Engineer: The surface this binder covers on outer membrane protein assembly factor BamE, from Candidatus Pelagibacteraceae, takes in one side of a helix, several strands, a hydrophobic loop and the C-terminal tail.

The target sequence is: MNIFKKLTILMLIFFTTQCAYVDKEISKSQEKEKSILEQYLGKKSSSLKDRLGEPTNIIFNSPYKIYVYKKSQLIITCERRFYINPKKDIVEKFDSQNCINK

The starting minibinder, with 94 residues and three helices, is: DIILIIILIILIIKIIKLIKQIIKLQKKQEEQEQEQDEQERKEQNREILRLVELLKLTIIPLVMVIALLFDDPDGVGELVKEVEEFLDELFSFQ

Co-folded model of the target and the binder:
């Protein structure tokens, strides 16, 4: 009885692991990432450096100067890119890859 | 106990598969970074996030099975909570 009860509990855990829960957590994480990065839109590149430090890499890909910020934890590398108009020196867009937020 | 050991082995295999998938997908992402369609890139990013969440959800039952095998049922709840907090902190980039 106790072995079957333990097995039943483990099977219920597998069955209650639903795609809806996972999708909700992903959407929450992506929403938080967007809100964090949106604060830099329209700001100068110095604002990025003041808050995030020096970029890991700088890429010049016309029409933009791109500040790349990379951070690694275990098996995941989070990468954030800020696309800067070189004439105006303002952040015009951003992009993020594999950045997980609570 | 034999059933628990079988479940343990299955969970370990699933975790190893998930880790391999995450590493493989990130490597593919890095190799295709400049030539990807923006929509395809968003889908790959979402898939990696999905795999990480599934990995966290698979580690929790692994910890429960280990605790049961070592006959420590009173501490299972506390251990699961500590592991959950550790995993959330480990994978967070804020």
């Amino acid at each position: 009885m106790n072995i079957f009860k333990k097995l039943t509990i483990l099977m219920l855990i597998f069955f209650t692991t639903q795609c809806a829960y996972v999708d909700k957590e992903i959407s929450k994480s992506q929403e938080k990432e967007k809100s964090i990065l949106e604060q830099y839109l329209g700001k100068k590149s110095s604002s990025l450096k003041d808050r995030l430090g020096e970029p890991t890499n700088i890429i010049f890909n016309s029409p933009y100067k791109i500040y790349v910020y990379k951070k690694s934890q275990l098996i995941i590398t989070c990468e954030r890119r800020f696309y800067i108009n070189p004439k105006k020196d303002i952040v015009e867009k951003f992009d993020s890859q594999n950045c997980i937020n609570k | 106990d034999i059933i628990l050991i079988i479940i343990l082995i299955i969970l370990i295999i699933k975790i190893i598969k998930l880790i391999k998938q995450i590493i493989k997908l990130q490597k593919k992402q890095e190799e295709q970074e400049q030539e990807q369609d923006e929509q395809e890139r968003k889908e790959q990013n979402r898939e990696i996030l999905r795999l990480v969440e599934l990995l966290k959800l698979t580690i929790i039952p692994l910890v429960m099975v280990i605790a049961l095998l070592f006959d420590d049922p009173d501490g299972v709840g506390e251990l699961v909570k500590e592991v959950e907090e550790f995993l959330d902190e480990l994978f967070s980039f804020q």

How should I read the effects of mutating it?

Analyst: Every structure and outcome here is computed, and none is confirmed by experiment. Each design adds binder mutations to the template, meaning the best design so far, and is compared with it.

Engineer: What does S92T do, in the binder's tail?

Analyst: The predicted effect is neutral, so the template stays. Ser92 hydrogen-bonds through its backbone to target Gln73 and rests against Lys102. Threonine lies against target Asn101 instead, while binder Asp88 picks up a salt bridge to Lys102, which may make it an even trade.

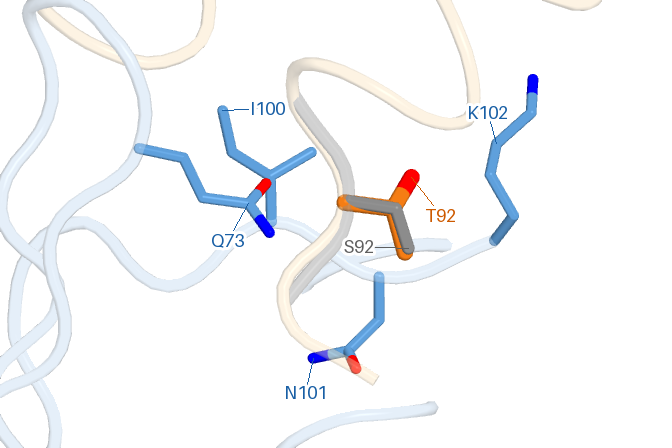
S92T near target Gln73, Asn101 and Lys102, with the old side chain gray, the new one orange and target residues blue. These views use one predicted model apiece and draw its polar contacts as dashes; some don't hold up in repeat predictions, and the text doesn't count them.

Engineer: How about Q29N in helix 1 with L49F in helix 2?

Analyst: The modelled interaction gets far weaker, and the binder cannot be placed reliably. In the template, Gln29 hydrogen-bonds to target Asn98, and Leu49 nestles among target Ile26, Gln30, Asn98 and Ile100. Asparagine may be too short or phenylalanine too bulky; the pair doesn't tell us which.

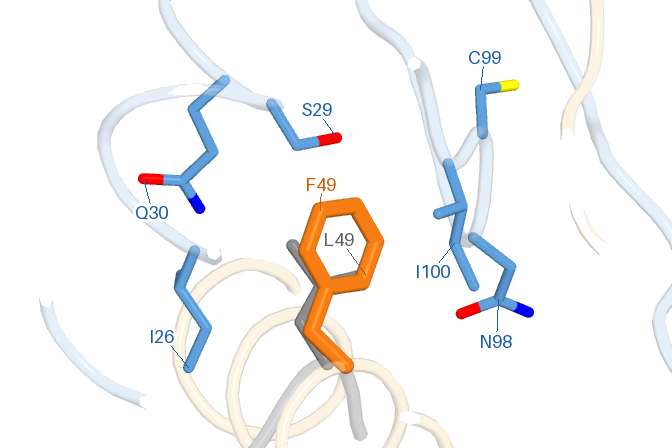
L49F among target Ile26, Gln30, Asn98 and Ile100.

Engineer: And N45S, in helix 2?

Analyst: Predicted stability is about the same, and the mutation is not kept. Like asparagine, serine contacts target Gln97 and hydrogen-bonds to the Asn98 backbone, so a smaller polar group seems able to do this job.

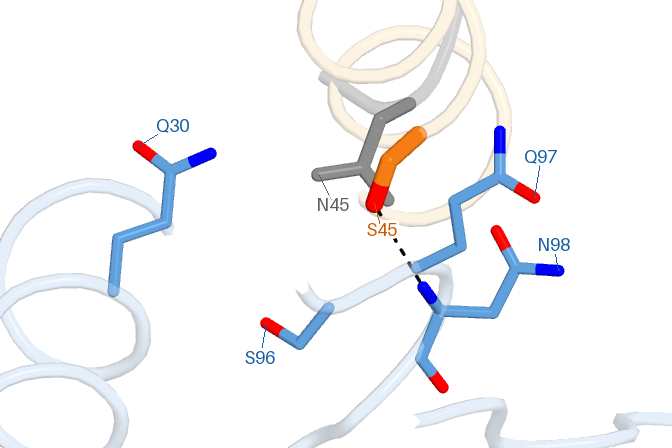
N45S beside target Gln97 and Asn98.

Engineer: What happens with S92N and Q94N in the tail?

Analyst: They are predicted to stabilize the complex, and this design becomes the template. Asn92 trades the bond to target Gln73 for one to the Lys102 backbone. Asn94 settles against target Ile36, whereas Gln94 has no steady partner. Between them, binder Phe93 gains a backbone hydrogen bond to target Arg80. The tail appears better anchored, though neither mutation can be credited alone.

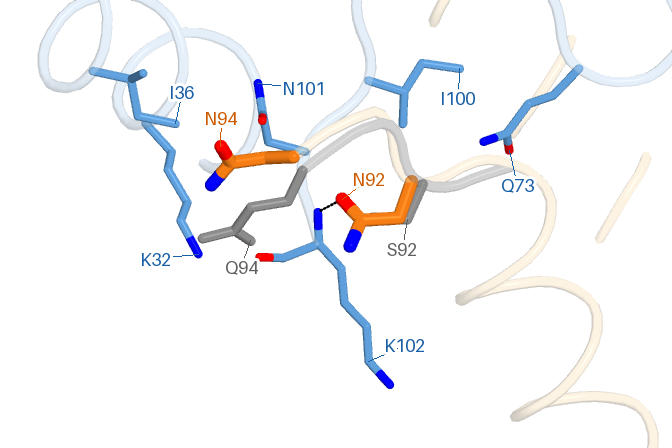
S92N and Q94N with target Ile36, Gln73 and Lys102.

Engineer: What about P73S and F91V, both in helix 3?

Analyst: The predicted effect is negative, so both are dropped. Position 73 has no lasting target contact either way. Phe91 leans on target Leu74 and Ile76, while valine meets Ile100 instead, and binder Val52 also loses Ile76. Poorer coverage of that hydrophobic patch is a plausible cause, although replacing proline could matter too.

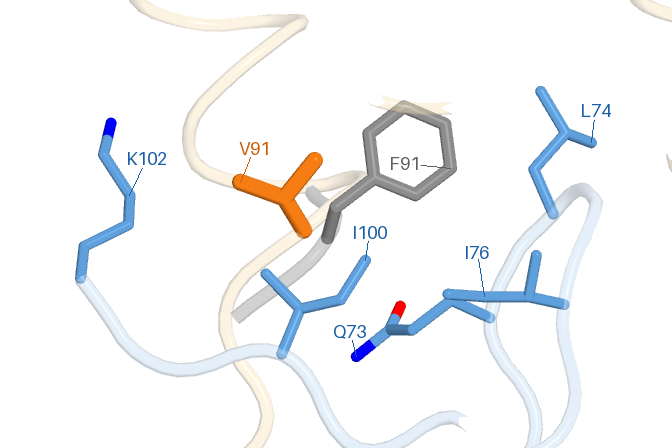
F91V near target Leu74, Ile76 and Ile100.

Engineer: How does I48G in helix 2 fare?

Analyst: The modelled interaction gets stronger, giving a new template. Ile48 presses against target Asn98, whereas glycine only grazes it and Ile76. Elsewhere, salt bridges form from binder Glu33 to target Lys70 and from binder Arg41 to target Glu79, while some hydrogen bonds to the target backbone disappear. Glycine usually costs helix stability, but removing bulk here may let the binder settle differently against the strands.

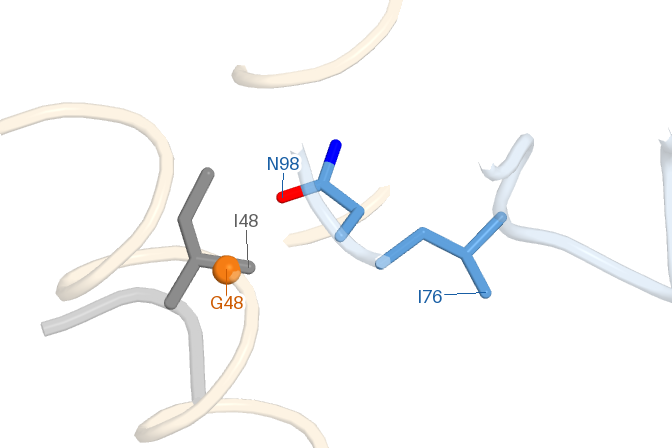
I48G beside target Ile76 and Asn98.

Engineer: What comes of R41K with E53M, in the same helix?

Analyst: This pair is predicted to destabilize the complex and is set aside. Arg41 forms salt bridges with target Glu79 and Asp95; lysine keeps only the one to Asp95. Met53 removes a like-charge pairing with target Glu25 and shifts from Val22 toward Ile26. Since that relief ought to help, I suspect the loss of arginine's broad charged group, though it isn't isolated.

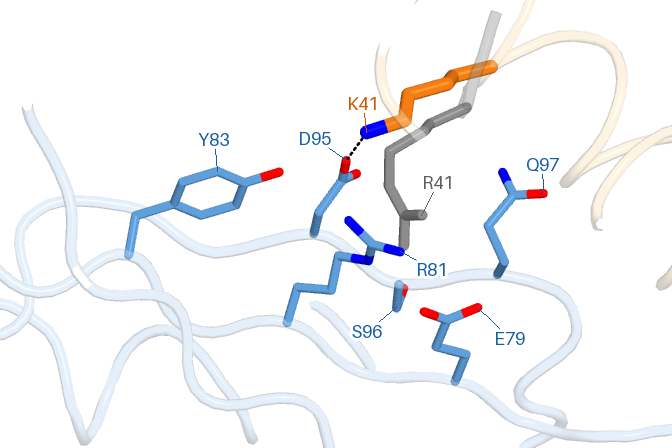
R41K near target Glu79, Asp95 and Gln97.

Engineer: And I22F in helix 1 with M64Y in helix 2?

Analyst: The modelled interaction holds level, and the template is unchanged. Phe22 retains isoleucine's contacts with target Ile75 and Ile76 and also reaches Asn98, suggesting room for a larger hydrophobe but no reward. Neither residue at position 64 engages the target consistently.

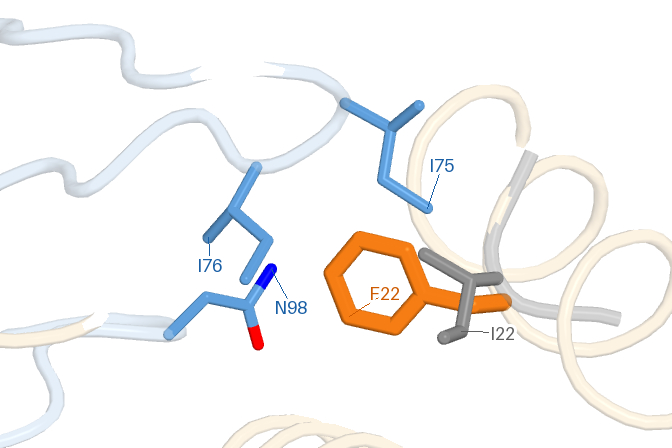
I22F with target Ile75, Ile76 and Asn98.

Engineer: What do E38A and R50S do in helix 2?

Analyst: Their predicted effect is strongly negative, leaving no dependable bound arrangement. In the template, Glu38 merely brushes target Lys93, and Arg50 lies against target Ile26. Serine may be too small to cover that isoleucine, but these modest contacts don't readily explain so large a loss.

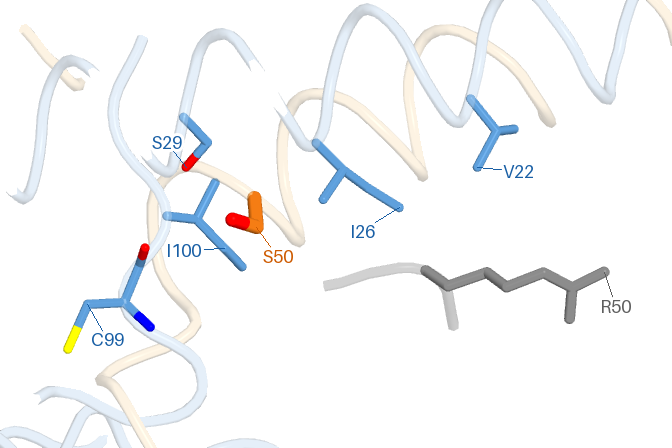
R50S overlaid on the template's pose, near target Val22 and Ile26.

Engineer: What about L49R with M64A, also in helix 2?

Analyst: They are predicted to destabilize the complex severely, and the binder's position becomes uncertain. Met64 has no steady target partner, while L49R puts a long, charged side chain where leucine fits between target Ile26 and Ile100. Both designs replacing Leu49 fare badly, which suggests a snug aliphatic site, though each carries another mutation.

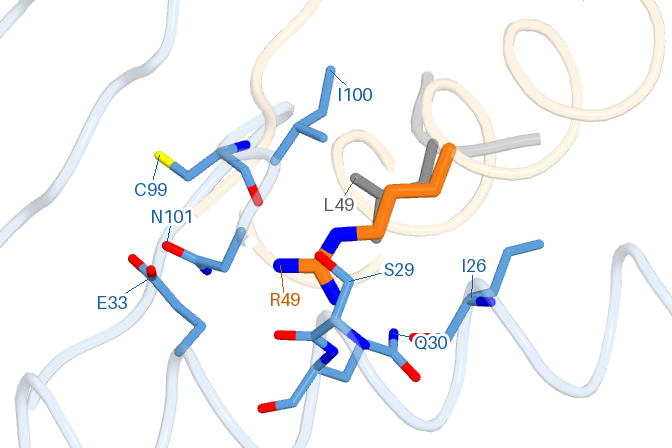
L49R superimposed on the template's pose, among target Ile26, Gln30 and Ile100.

Engineer: How do E89D and L90K in helix 3 compare?

Analyst: There is no appreciable predicted effect, and neither is retained. Position 89 skims target Gln73 with either acid. Lys90 loosens leucine's contact with target Leu74, but binder Phe91 moves onto that residue, perhaps compensating.

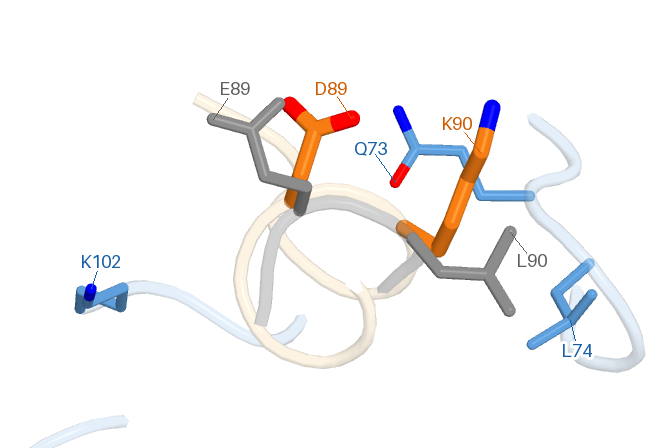
E89D and L90K near target Gln73, Leu74 and Lys102.

Engineer: And E33K, in the loop after helix 1, together with N45S?

Analyst: The modelled interaction gets much weaker, with no trustworthy placement of the binder. Binder Glu33 has a salt bridge to target Lys70 and hydrogen bonds to Asn57 and Arg81. Lysine would bring positive charge toward Lys70 and Arg81, albeit with target Glu79 nearby. Because N45S alone is neutral on an earlier template, the charge reversal is the likelier cause.

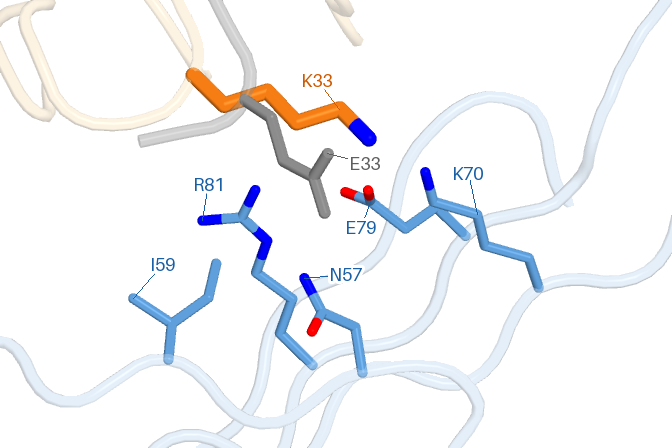
E33K laid over the template's pose, near target Asn57, Lys70, Glu79 and Arg81.

Engineer: What follows from R50T and L54Q in helix 2?

Analyst: Predicted stability hardly moves, so the template stands. Threonine takes over arginine's contact with target Ile26, and position 54 stays at the fringe of target Val22. Position 50 apparently doesn't need a positive charge.

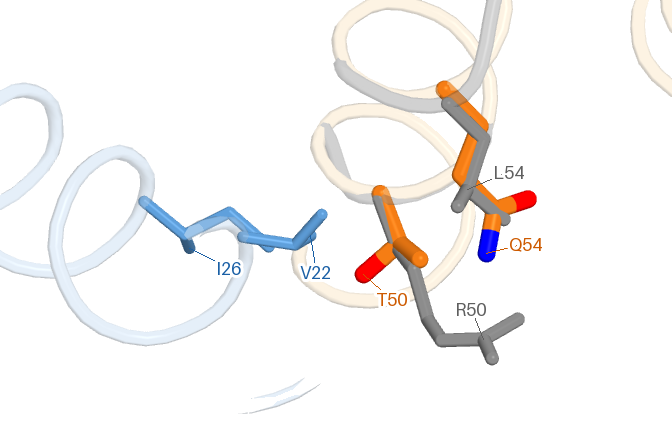
R50T and L54Q beside target Val22 and Ile26.

Engineer: And L62F, further along that helix?

Analyst: The predicted effect is negligible, and it isn't carried forward. Neither leucine nor phenylalanine makes a sustained target contact here, so the ring probably has nothing to grip.

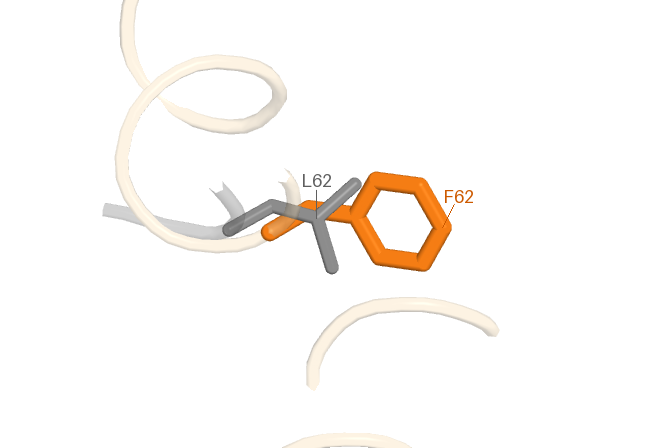
L62F, with no target residue close enough to be drawn.

Engineer: What about R50I with F91L?

Analyst: The modelled interaction is about as strong as before, leaving the template in place. Ile50 still covers target Ile26. Phe91 rests on target Ile100 in this template, while leucine lightly touches Gln73, Leu74, Ile76 and Ile100. Leucine may substitute better than the shorter valine, although the templates and accompanying mutations differ.

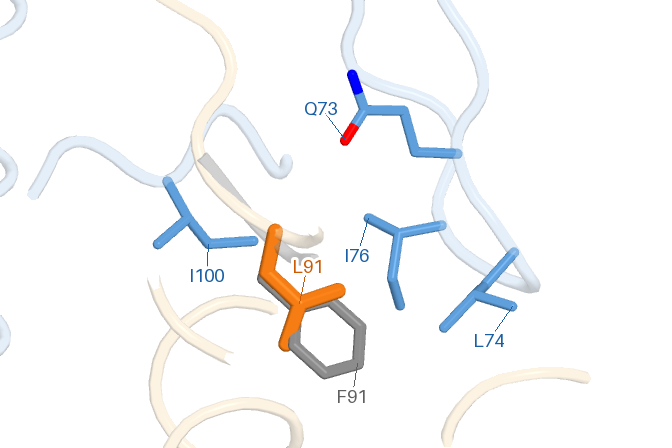
F91L among target Gln73, Leu74, Ile76 and Ile100.

Engineer: How does the design with R41L and N94Y do?

Analyst: It is predicted to destabilize the complex greatly. Leu41 keeps the backbone hydrogen bond to target Gln97 but cannot form arginine's salt bridges to Glu79 and Asp95. Tyr94 replaces asparagine's glancing contacts with a backbone hydrogen bond to target Asn101. Lost charge pairing would fit the R41K design too, though tyrosine may contribute.

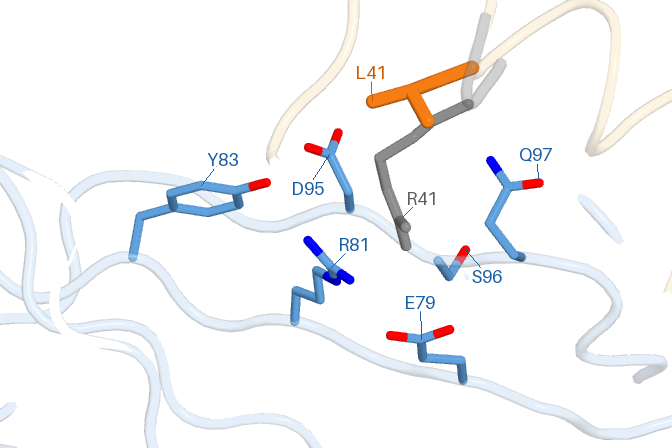
R41L near target Glu79, Arg81, Asp95 and Gln97.

Engineer: What do P61Q in helix 2 and P73E in helix 3 do?

Analyst: The predicted effect is positive, and both enter the template. Neither proline has a steady target contact. Gln61 just reaches target Phe14, Phe15 and Gln18, and Glu73 remains without a partner. In the tail, binder Asn92 and Phe93 regain hydrogen bonds to target Lys102 and Arg80, but neutral designs show those too, so contacts explain little. Proline disrupts helical hydrogen bonding, and these replacements may give more regular helices. Removing one is no guarantee, as the P73S design shows.

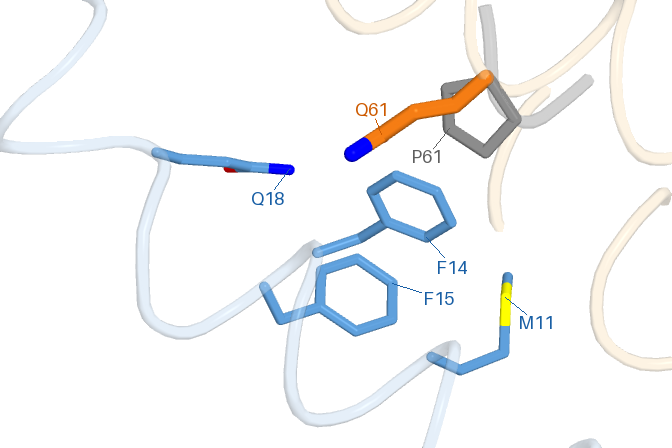
P61Q near target Met11, Phe14, Phe15 and Gln18.

Engineer: And L55M in helix 2 with N94F?

Analyst: The modelled interaction gets weaker, so neither is adopted. Met55 loses leucine's faint contact with target Ile75, while Phe94 sits on target Ile36 as asparagine does. These small changes don't clearly account for the result.

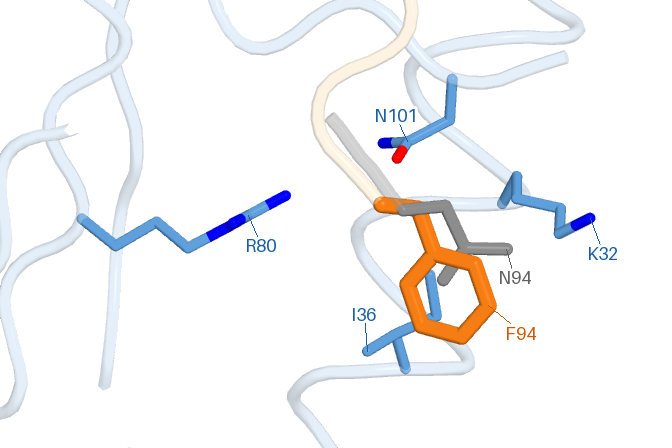
N94F with target Lys32, Ile36, Arg80 and Asn101.

Engineer: Which design comes out best overall?

Analyst: The one carrying I48G, P61Q, P73E, S92N and Q94N. Its modelled interaction is far stronger than the starting design's, and its interface is predicted with confidence.

Its sequence is: DIILIIILIILIIKIIKLIKQIIKLQKKQEEQEQEQDEQERKEQNREGLRLVELLKLTIIQLVMVIALLFDDEDGVGELVKEVEEFLDELFNFN

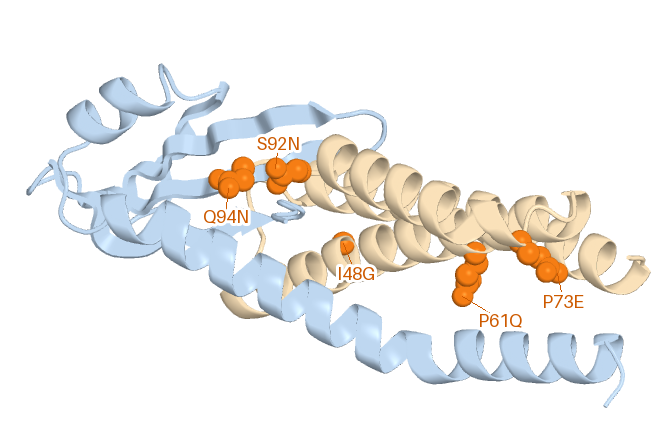
The whole final complex, with the target pale blue, the binder pale orange and side chains that differ from the start as orange spheres.

Engineer: So what does this target want from a binder?

Analyst: The predictions favor hydrophobic anchors flanked by matched charges. Binder Leu49 fits between target Ile26 and Ile100, while binder Ile19, Ile22, Val52, Leu90 and Phe91 cover the target's Leu74 to Ile76 stretch. Binder Phe93 lodges among target Ile76, Cys78, Cys99 and Ile100, though no mutation tests it. Along the strands, the favored arrangement has arginine at 41 spanning target Glu79 and Asp95, and glutamate at 33 facing target Lys70. Polar side chains at binder positions 26, 29 and 45 supply hydrogen bonds around target Thr77 and Asn98.

The predictions also favor glycine at 48, asparagines together at 92 and 94, and Gln61 with Glu73 in place of helical prolines. Position 50 accepts arginine, threonine or isoleucine, each covering target Ile26. The changes to avoid, all inferred from paired mutations, are bulk or charge at 49, a positive charge at 33, replacement of Arg41, serine at 50, valine at 91 and aromatic rings at 94.